Shaping a nanobody against ribosomal protein uL13

The starting design is a 117-residue nanobody that rests all three of its CDR loops against a helix and neighbouring loop of its target, the bacterial large ribosomal subunit protein uL13. Nothing here was measured: structures and binding effects alike are computational predictions.

Target: MKTHQPKIAEIQRNWHLMDASKEPLGRLASSAAYLLIGKQRIDYAPNYDMGDYVVVNNAEKVNVTGKKSSQKVYRSHSGYPGGFKEVTFKRLLEKKPEEIIRKAVFGMLPDNRLKKFRMKRLMIVRDGSNPYADKFNNK

Starting design: DVQLVESGGGVVQPGGSLRLSCVASGYIDSINLMGWYRQAPGKEREKVAHILSFGSTGYADSAKGRFTISRDESKNTVYLQMNSLRPEDTAAYYCRAMGLSDDSDYWGQGTLVTVSS

Modelled complex:
Amino acid sequence: MKTHQPKIAEIQRNWHLMDASKEPLGRLASSAAYLLIGKQRIDYAPNYDMGDYVVVNNAEKVNVTGKKSSQKVYRSHSGYPGGFKEVTFKRLLEKKPEEIIRKAVFGMLPDNRLKKFRMKRLMIVRDGSNPYADKFNNK
Amino acid sequence: DVQLVESGGGVVQPGGSLRLSCVASGYIDSINLMGWYRQAPGKEREKVAHILSFGSTGYADSAKGRFTISRDESKNTVYLQMNSLRPEDTAAYYCRAMGLSDDSDYWGQGTLVTVSS
Repeated sequence: MKTHQPKIAEIQRNWHLMDASKEPLGRLASSAAYLLIGKQRIDYAPNYDMGDYVVVNNAEKVNVTGKKSSQKVYRSHSGYPGGFKEVTFKRLLEKKPEEIIRKAVFGMLPDNRLKKFRMKRLMIVRDGSNPYADKFNNK
Repeated sequence: DVQLVESGGGVVQPGGSLRLSCVASGYIDSINLMGWYRQAPGKEREKVAHILSFGSTGYADSAKGRFTISRDESKNTVYLQMNSLRPEDTAAYYCRAMGLSDDSDYWGQGTLVTVSS
């Protein structure tokens, strides 16, 4: 039985701060995806975009347990035939640690029409600052 | 598979305190949220509090300021400290663990809390 399907304008979304240095990448990404979907909300409805905002700071300190950091290859697709690029995790971590986290979260979200909206609420910060601190204070 | 075992329920007078415990075992690495829910007789089950795997917490309005959820990672145990208890807090309290997959939604058997004079 449906309890309530709120209008998009009625949704008050919470802000969550996550420290990338405190969790292995997989657990960090899983938790971020969980919040972006909004499963923690009592009024969660799968057909509505009810997810929260997630700020991940310290992205440069993201941790991947075990030997995957040296052996992991991140692939990108240029959109042209035959345009694969392979980048080691270590090189990507040095240049674009935000992309490592973004790709991990992207892979954990369901492939549906809400995915792009959920990804837009993921804010990734390389250092330990929180440029969105005023959003947390407006509670 | 995840198994949850609650304890710490009982009878207490109004204004009293109780601490509930929930011990988790099994494949707990897939769990993003653990929380406490309660169900009074004749009412729907409702969230009381949750704790996310990275430590952030959330509370229902009825619990804010009186209840505190916490975790001991070394014991895979989540606690609910309940202070300033009221008769309306009387319910069966259930531990819940959830992950991303629809199959990752586990409940304990419940522990009864009775607040009466």

Residues are numbered sequentially along each chain, not by an antibody scheme. In CDR1, D29 forms a salt bridge with target R27, N32 hydrogen-bonds to target S30 and leans on target Y34, and L33 meets target Y34 and Q40. In CDR2, H50 lies against target Q40, L52 against target Y34 and F54 against target S31 and L35, while S53 hydrogen-bonds to target S31. L100 in CDR3 nestles among target S30, A33, Y34 and M108. Its backbone bonds to target K39, and framework K47 bonds to the backbone of target Q40.

Every edit is to the binder. Each variant is made from and compared with the template, the leading design at that point, which is initially the starting design.

What does N32K do in CDR1? The modelled interaction stays about the same. Lysine hydrogen-bonds to both target S30 and S31 and remains against target Y34, but L52 loses touch with target Y34 and F54 with target S31. Gains and losses may cancel, and the template is unchanged.

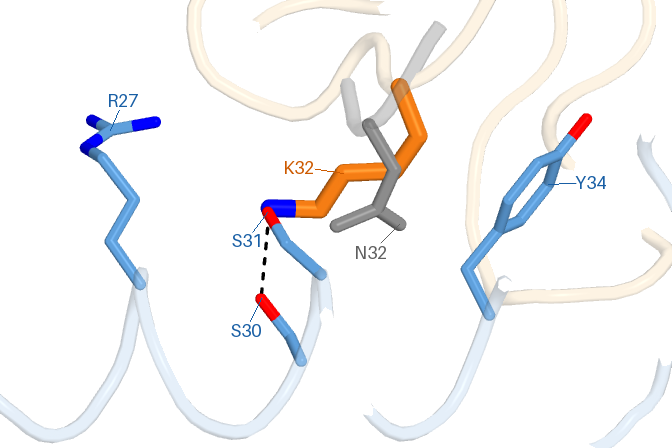
N32K near target R27, S30, S31 and Y34, with the old side chain in gray, the new one in orange and target residues in blue. Throughout, dashed lines are the polar contacts of just the one model drawn; only those that persist from model to model count as bonds in the text.

How does the CDR1 pair D29S/L33V fare? The modelled interaction gets weaker. A backbone hydrogen bond replaces the salt bridge to target R27, and the shorter valine keeps target Y34 but no longer reaches target Q40. Either loss could be responsible, and neither edit is kept.

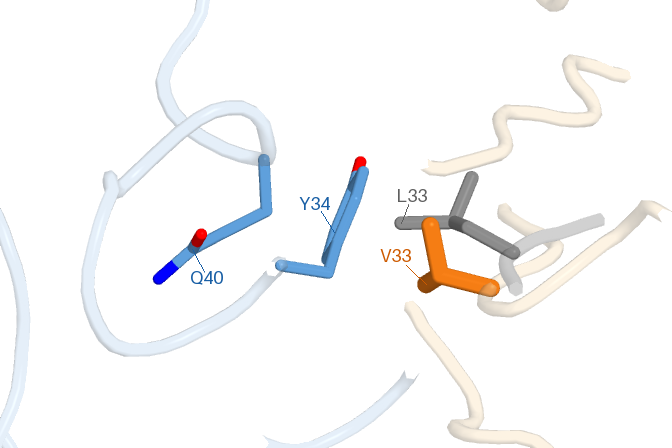
L33V with target Y34 and Q40.

What happens with H50Y in CDR2? There is no real change in the modelled interaction. Histidine lay against target Q40, whereas tyrosine only grazes target H16. The old contact apparently matters little, and the template keeps H50.

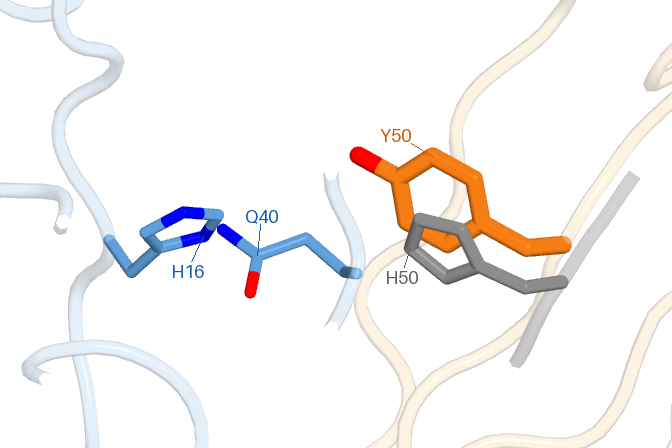
H50Y with target H16 and Q40.

What follows from S53K in CDR2? The modelled interaction becomes far weaker. Serine hydrogen-bonded to target S31, and with lysine the complex can no longer be placed reliably. A long, charged side chain may not fit where a small hydroxyl meets the helix.

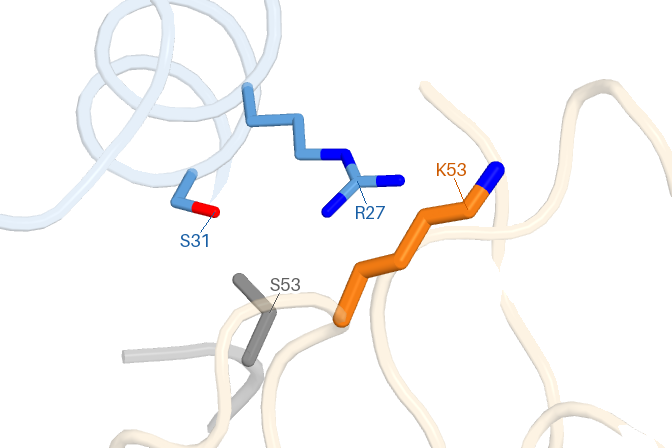
S53K with target R27 and S31.

And S53Q, at the same position? It too leaves the modelled interaction far weaker, with no trustworthy binding arrangement. Glutamine is neutral and can form hydrogen bonds, so length seems a likelier shared problem than charge. S53 stays.

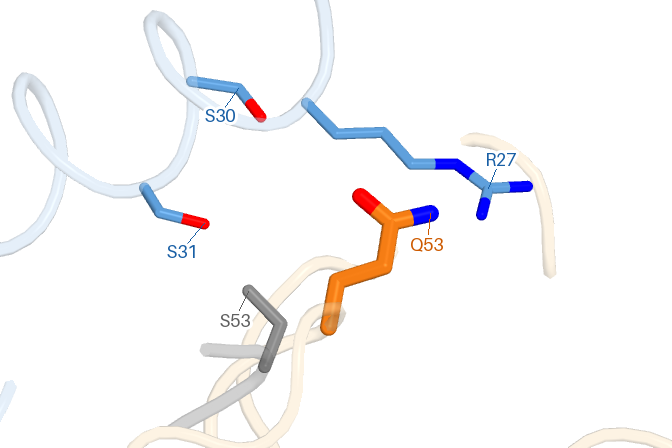
S53Q with target R27, S30 and S31.

What about F54N, next along the loop? The modelled interaction weakens sharply. The phenyl ring covered target S31 and L35, and the asparagine variant has no dependable fit. A small polar amide is probably a poor substitute for that broad nonpolar surface.

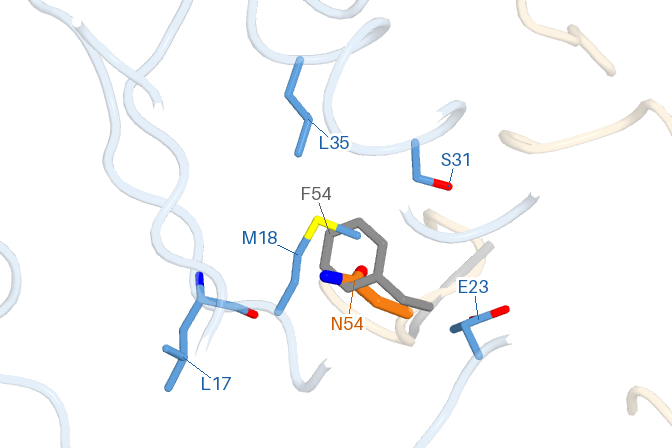
F54N, overlaid on the earlier design's pose, with target L17, M18, E23, S31 and L35.

How does L100D play out in CDR3? The result is a far weaker modelled interaction and an uncertain placement of the binder. Leucine filled a largely nonpolar hollow formed by target S30, A33, Y34 and M108, where burying a carboxylate would likely be costly.

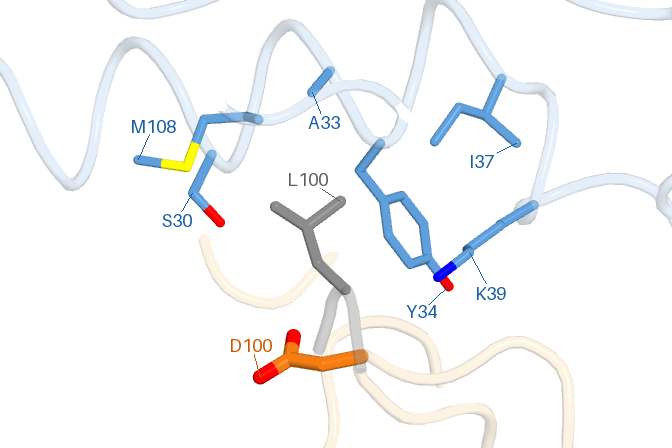
L100D with target S30, A33, Y34, I37, K39 and M108.

What comes of N32Y? The modelled interaction gets much weaker, and no reliable pose emerges. Asparagine bonded to target S30 beside target Y34. Since flexible lysine was tolerated here, the bulk and rigidity of the ring may be the difficulty.

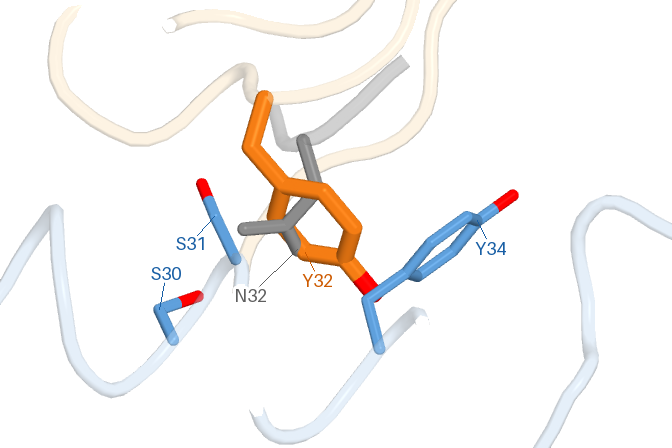
N32Y, overlaid on the earlier design's pose, with target S30, S31 and Y34.

Where does L100T lead? To a far weaker modelled interaction, without a settled binding geometry. Threonine is uncharged but, like aspartate, smaller and more polar than leucine. The hollow by target A33 and M108 seems to need nonpolar bulk, and L100 remains.

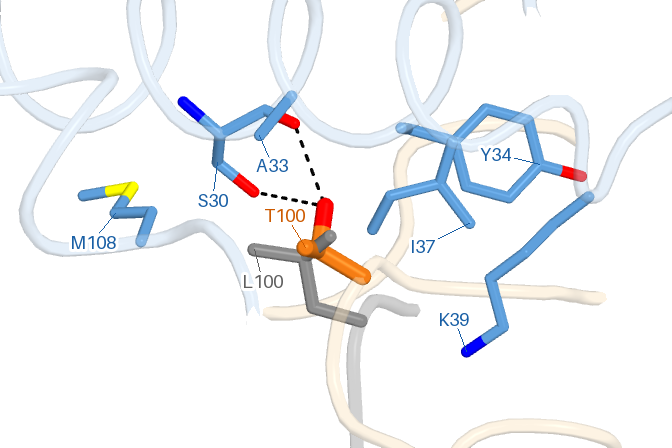
L100T with target S30, A33, Y34, I37, K39 and M108.

How does F54M compare? The modelled interaction is far weaker, and the binder's position is in doubt. Methionine is hydrophobic, so greasiness alone does not seem enough. Taken with F54N, this suggests that the flat ring suits target S31 and L35, and F54 stays.

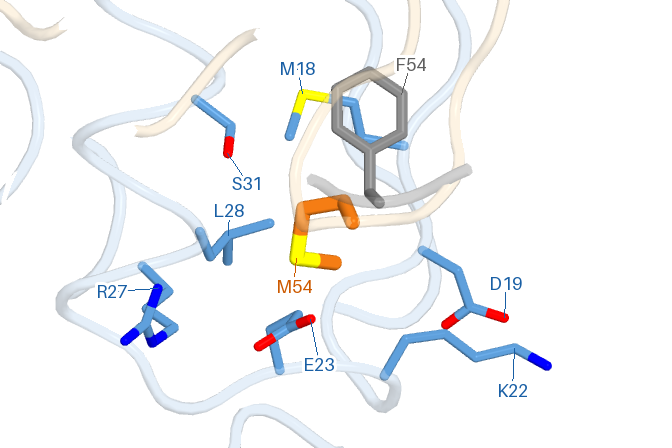
F54M with target M18, D19, K22, E23, R27, L28 and S31.

What does S56E do in CDR2? The modelled interaction gets stronger. Serine had no lasting contact, while glutamate reaches target H16 on a strand, lying against it and forming a hydrogen bond. Binder I31 also gains a backbone hydrogen bond with target R27. The longer side chain plausibly adds an anchor, and this variant becomes the template.

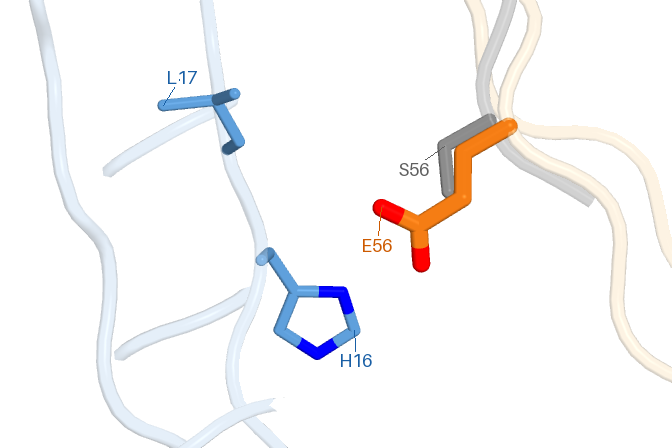
S56E with target H16 and L17.

What is the effect of L52E, also in CDR2? It makes the modelled interaction far weaker. Leucine sat against target Y34 and L35, but glutamate merely brushes target H16, L35 and Q40. Binder D29 and I31 lose backbone bonds with target R27. Salt bridges form from D29 to target R27 and from D102 to target K39, yet apparently cannot offset the lost nonpolar contact. The edit is dropped.

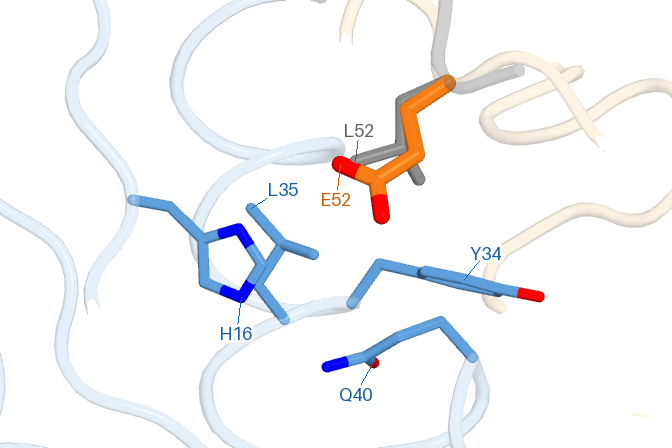
L52E with target H16, Y34, L35 and Q40.

How do N32S/L52Y behave together? They strengthen the modelled interaction. At position 32, the hydrogen bond moves from target S30 to S31, and contact with target Y34 persists. Y52 leaves target Y34 and spreads across target H16, L35 and Q40. Elsewhere, F54 trades target S31 for H16, D102 forms a salt bridge with target K39, and G99 loses a backbone bond to that lysine. A small residue by the helix and a broad ring nearby may fit well, though neither can be credited alone. Both enter the template.

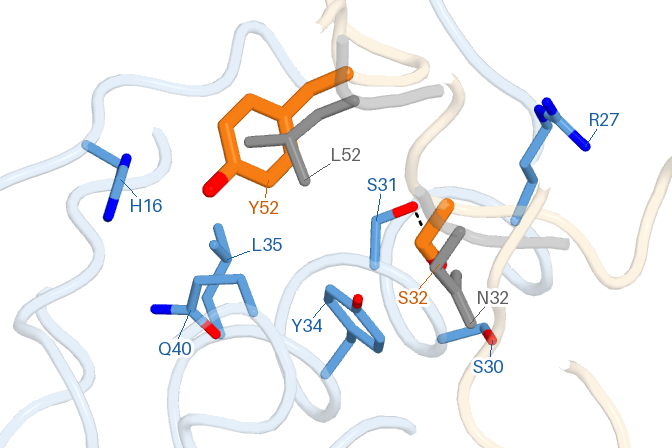
N32S/L52Y with target H16, R27, S30, S31, Y34, L35 and Q40.

What does S32R do from here? The modelled interaction turns far weaker. Arginine touches more of the helix than serine did and hydrogen-bonds to target S30 and S31, but it brings positive charge close to target R27, which loses its bond with the backbone of binder I31. Lysine was tolerated on the earlier template, so the trouble may be the bulky guanidinium and where it puts the charge. S32 stays.

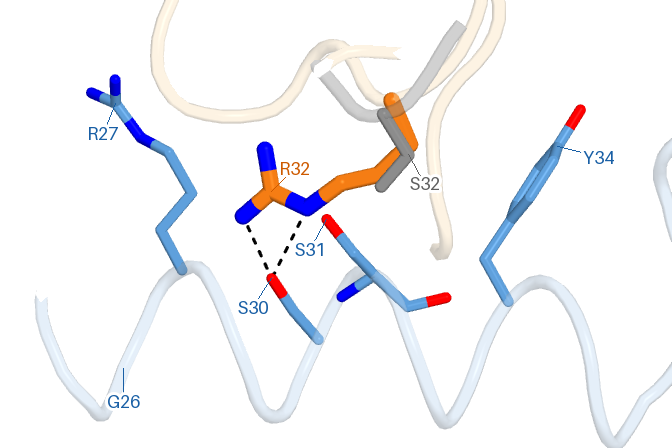
S32R with target G26, R27, S30, S31 and Y34.

What happens with M98G in CDR3? A stronger modelled interaction results. Methionine pressed against target Y34, which glycine hardly meets. However, framework Y37 now contacts target I42, F54 regains target S31, and R96 gains a hydrogen bond to the backbone of target K39. Removing the side chain may let the surfaces settle together, and the template takes on G98.

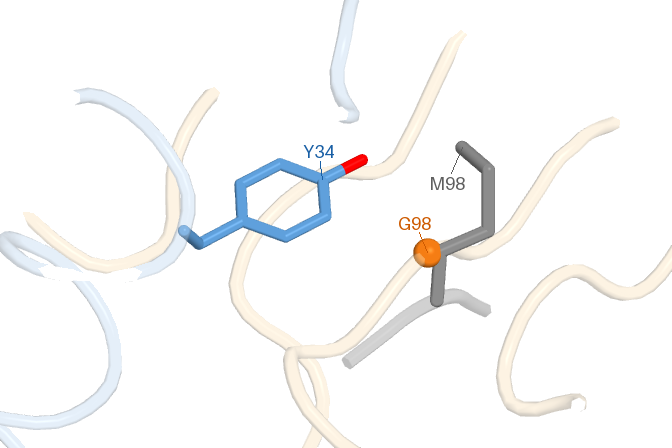
M98G with target Y34.

How does R96H fare, at the base of CDR3? The modelled interaction weakens. Arginine hydrogen-bonded to the backbone of target K39 and Q40, while histidine holds no steady contact, probably for lack of reach. Binder Y37 also loses target I42, and a new backbone bond from S101 to target K39 does not appear to compensate. R96 is retained.

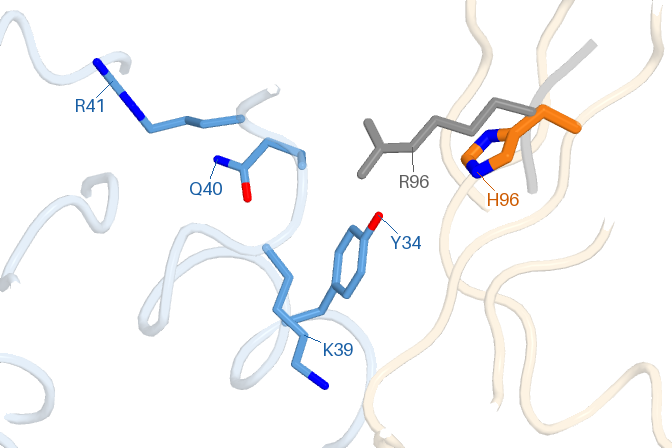
R96H with target Y34, K39, Q40 and R41.

What about L33H in CDR1? The modelled interaction gets weaker, although histidine meets target Y34 and Q40 just as leucine did. The salt bridge from D102 to target K39 gives way to a backbone hydrogen bond, and binder W107 picks up target I42. These contacts do not clearly explain the result, though a polar ring may suit the spot less well. L33 stays.

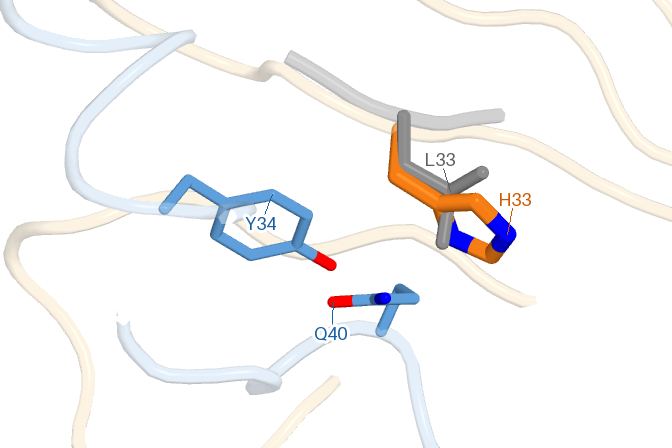
L33H with target Y34 and Q40.

The best design overall is the template carrying N32S/L52Y/S56E/M98G. Its modelled interaction is far stronger than that of the starting design, and its interface is predicted with confidence.

Final design: DVQLVESGGGVVQPGGSLRLSCVASGYIDSISLMGWYRQAPGKEREKVAHIYSFGETGYADSAKGRFTISRDESKNTVYLQMNSLRPEDTAAYYCRAGGLSDDSDYWGQGTLVTVSS

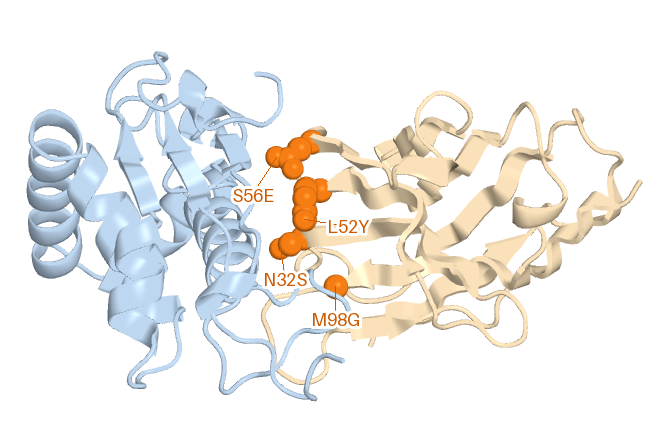
The final complex, with the target in pale blue, the binder in pale orange and side chains that differ from the start as orange spheres.

Against this target, the predictions favor a nonpolar core: L100 among target S30, A33 and M108, L33 against target Y34 and Q40, and the rings of Y52 and F54 over target H16 and L35. They favor small hydroxyl side chains at binder positions 32 and 53, hydrogen-bonding to target S31, although S32 and Y52 were only tested as a pair. Around the core, they favor long charged side chains with partners in reach: E56 for target H16 and R96 for the backbone of target K39 and Q40. D102 adds a salt bridge to target K39, and glycine is preferred to methionine at binder position 98.

The predictions argue against long side chains at binder position 53, tyrosine or arginine at 32, glutamate at 52, histidine at 33 or 96, removing the ring at 54, and small polar residues at 100.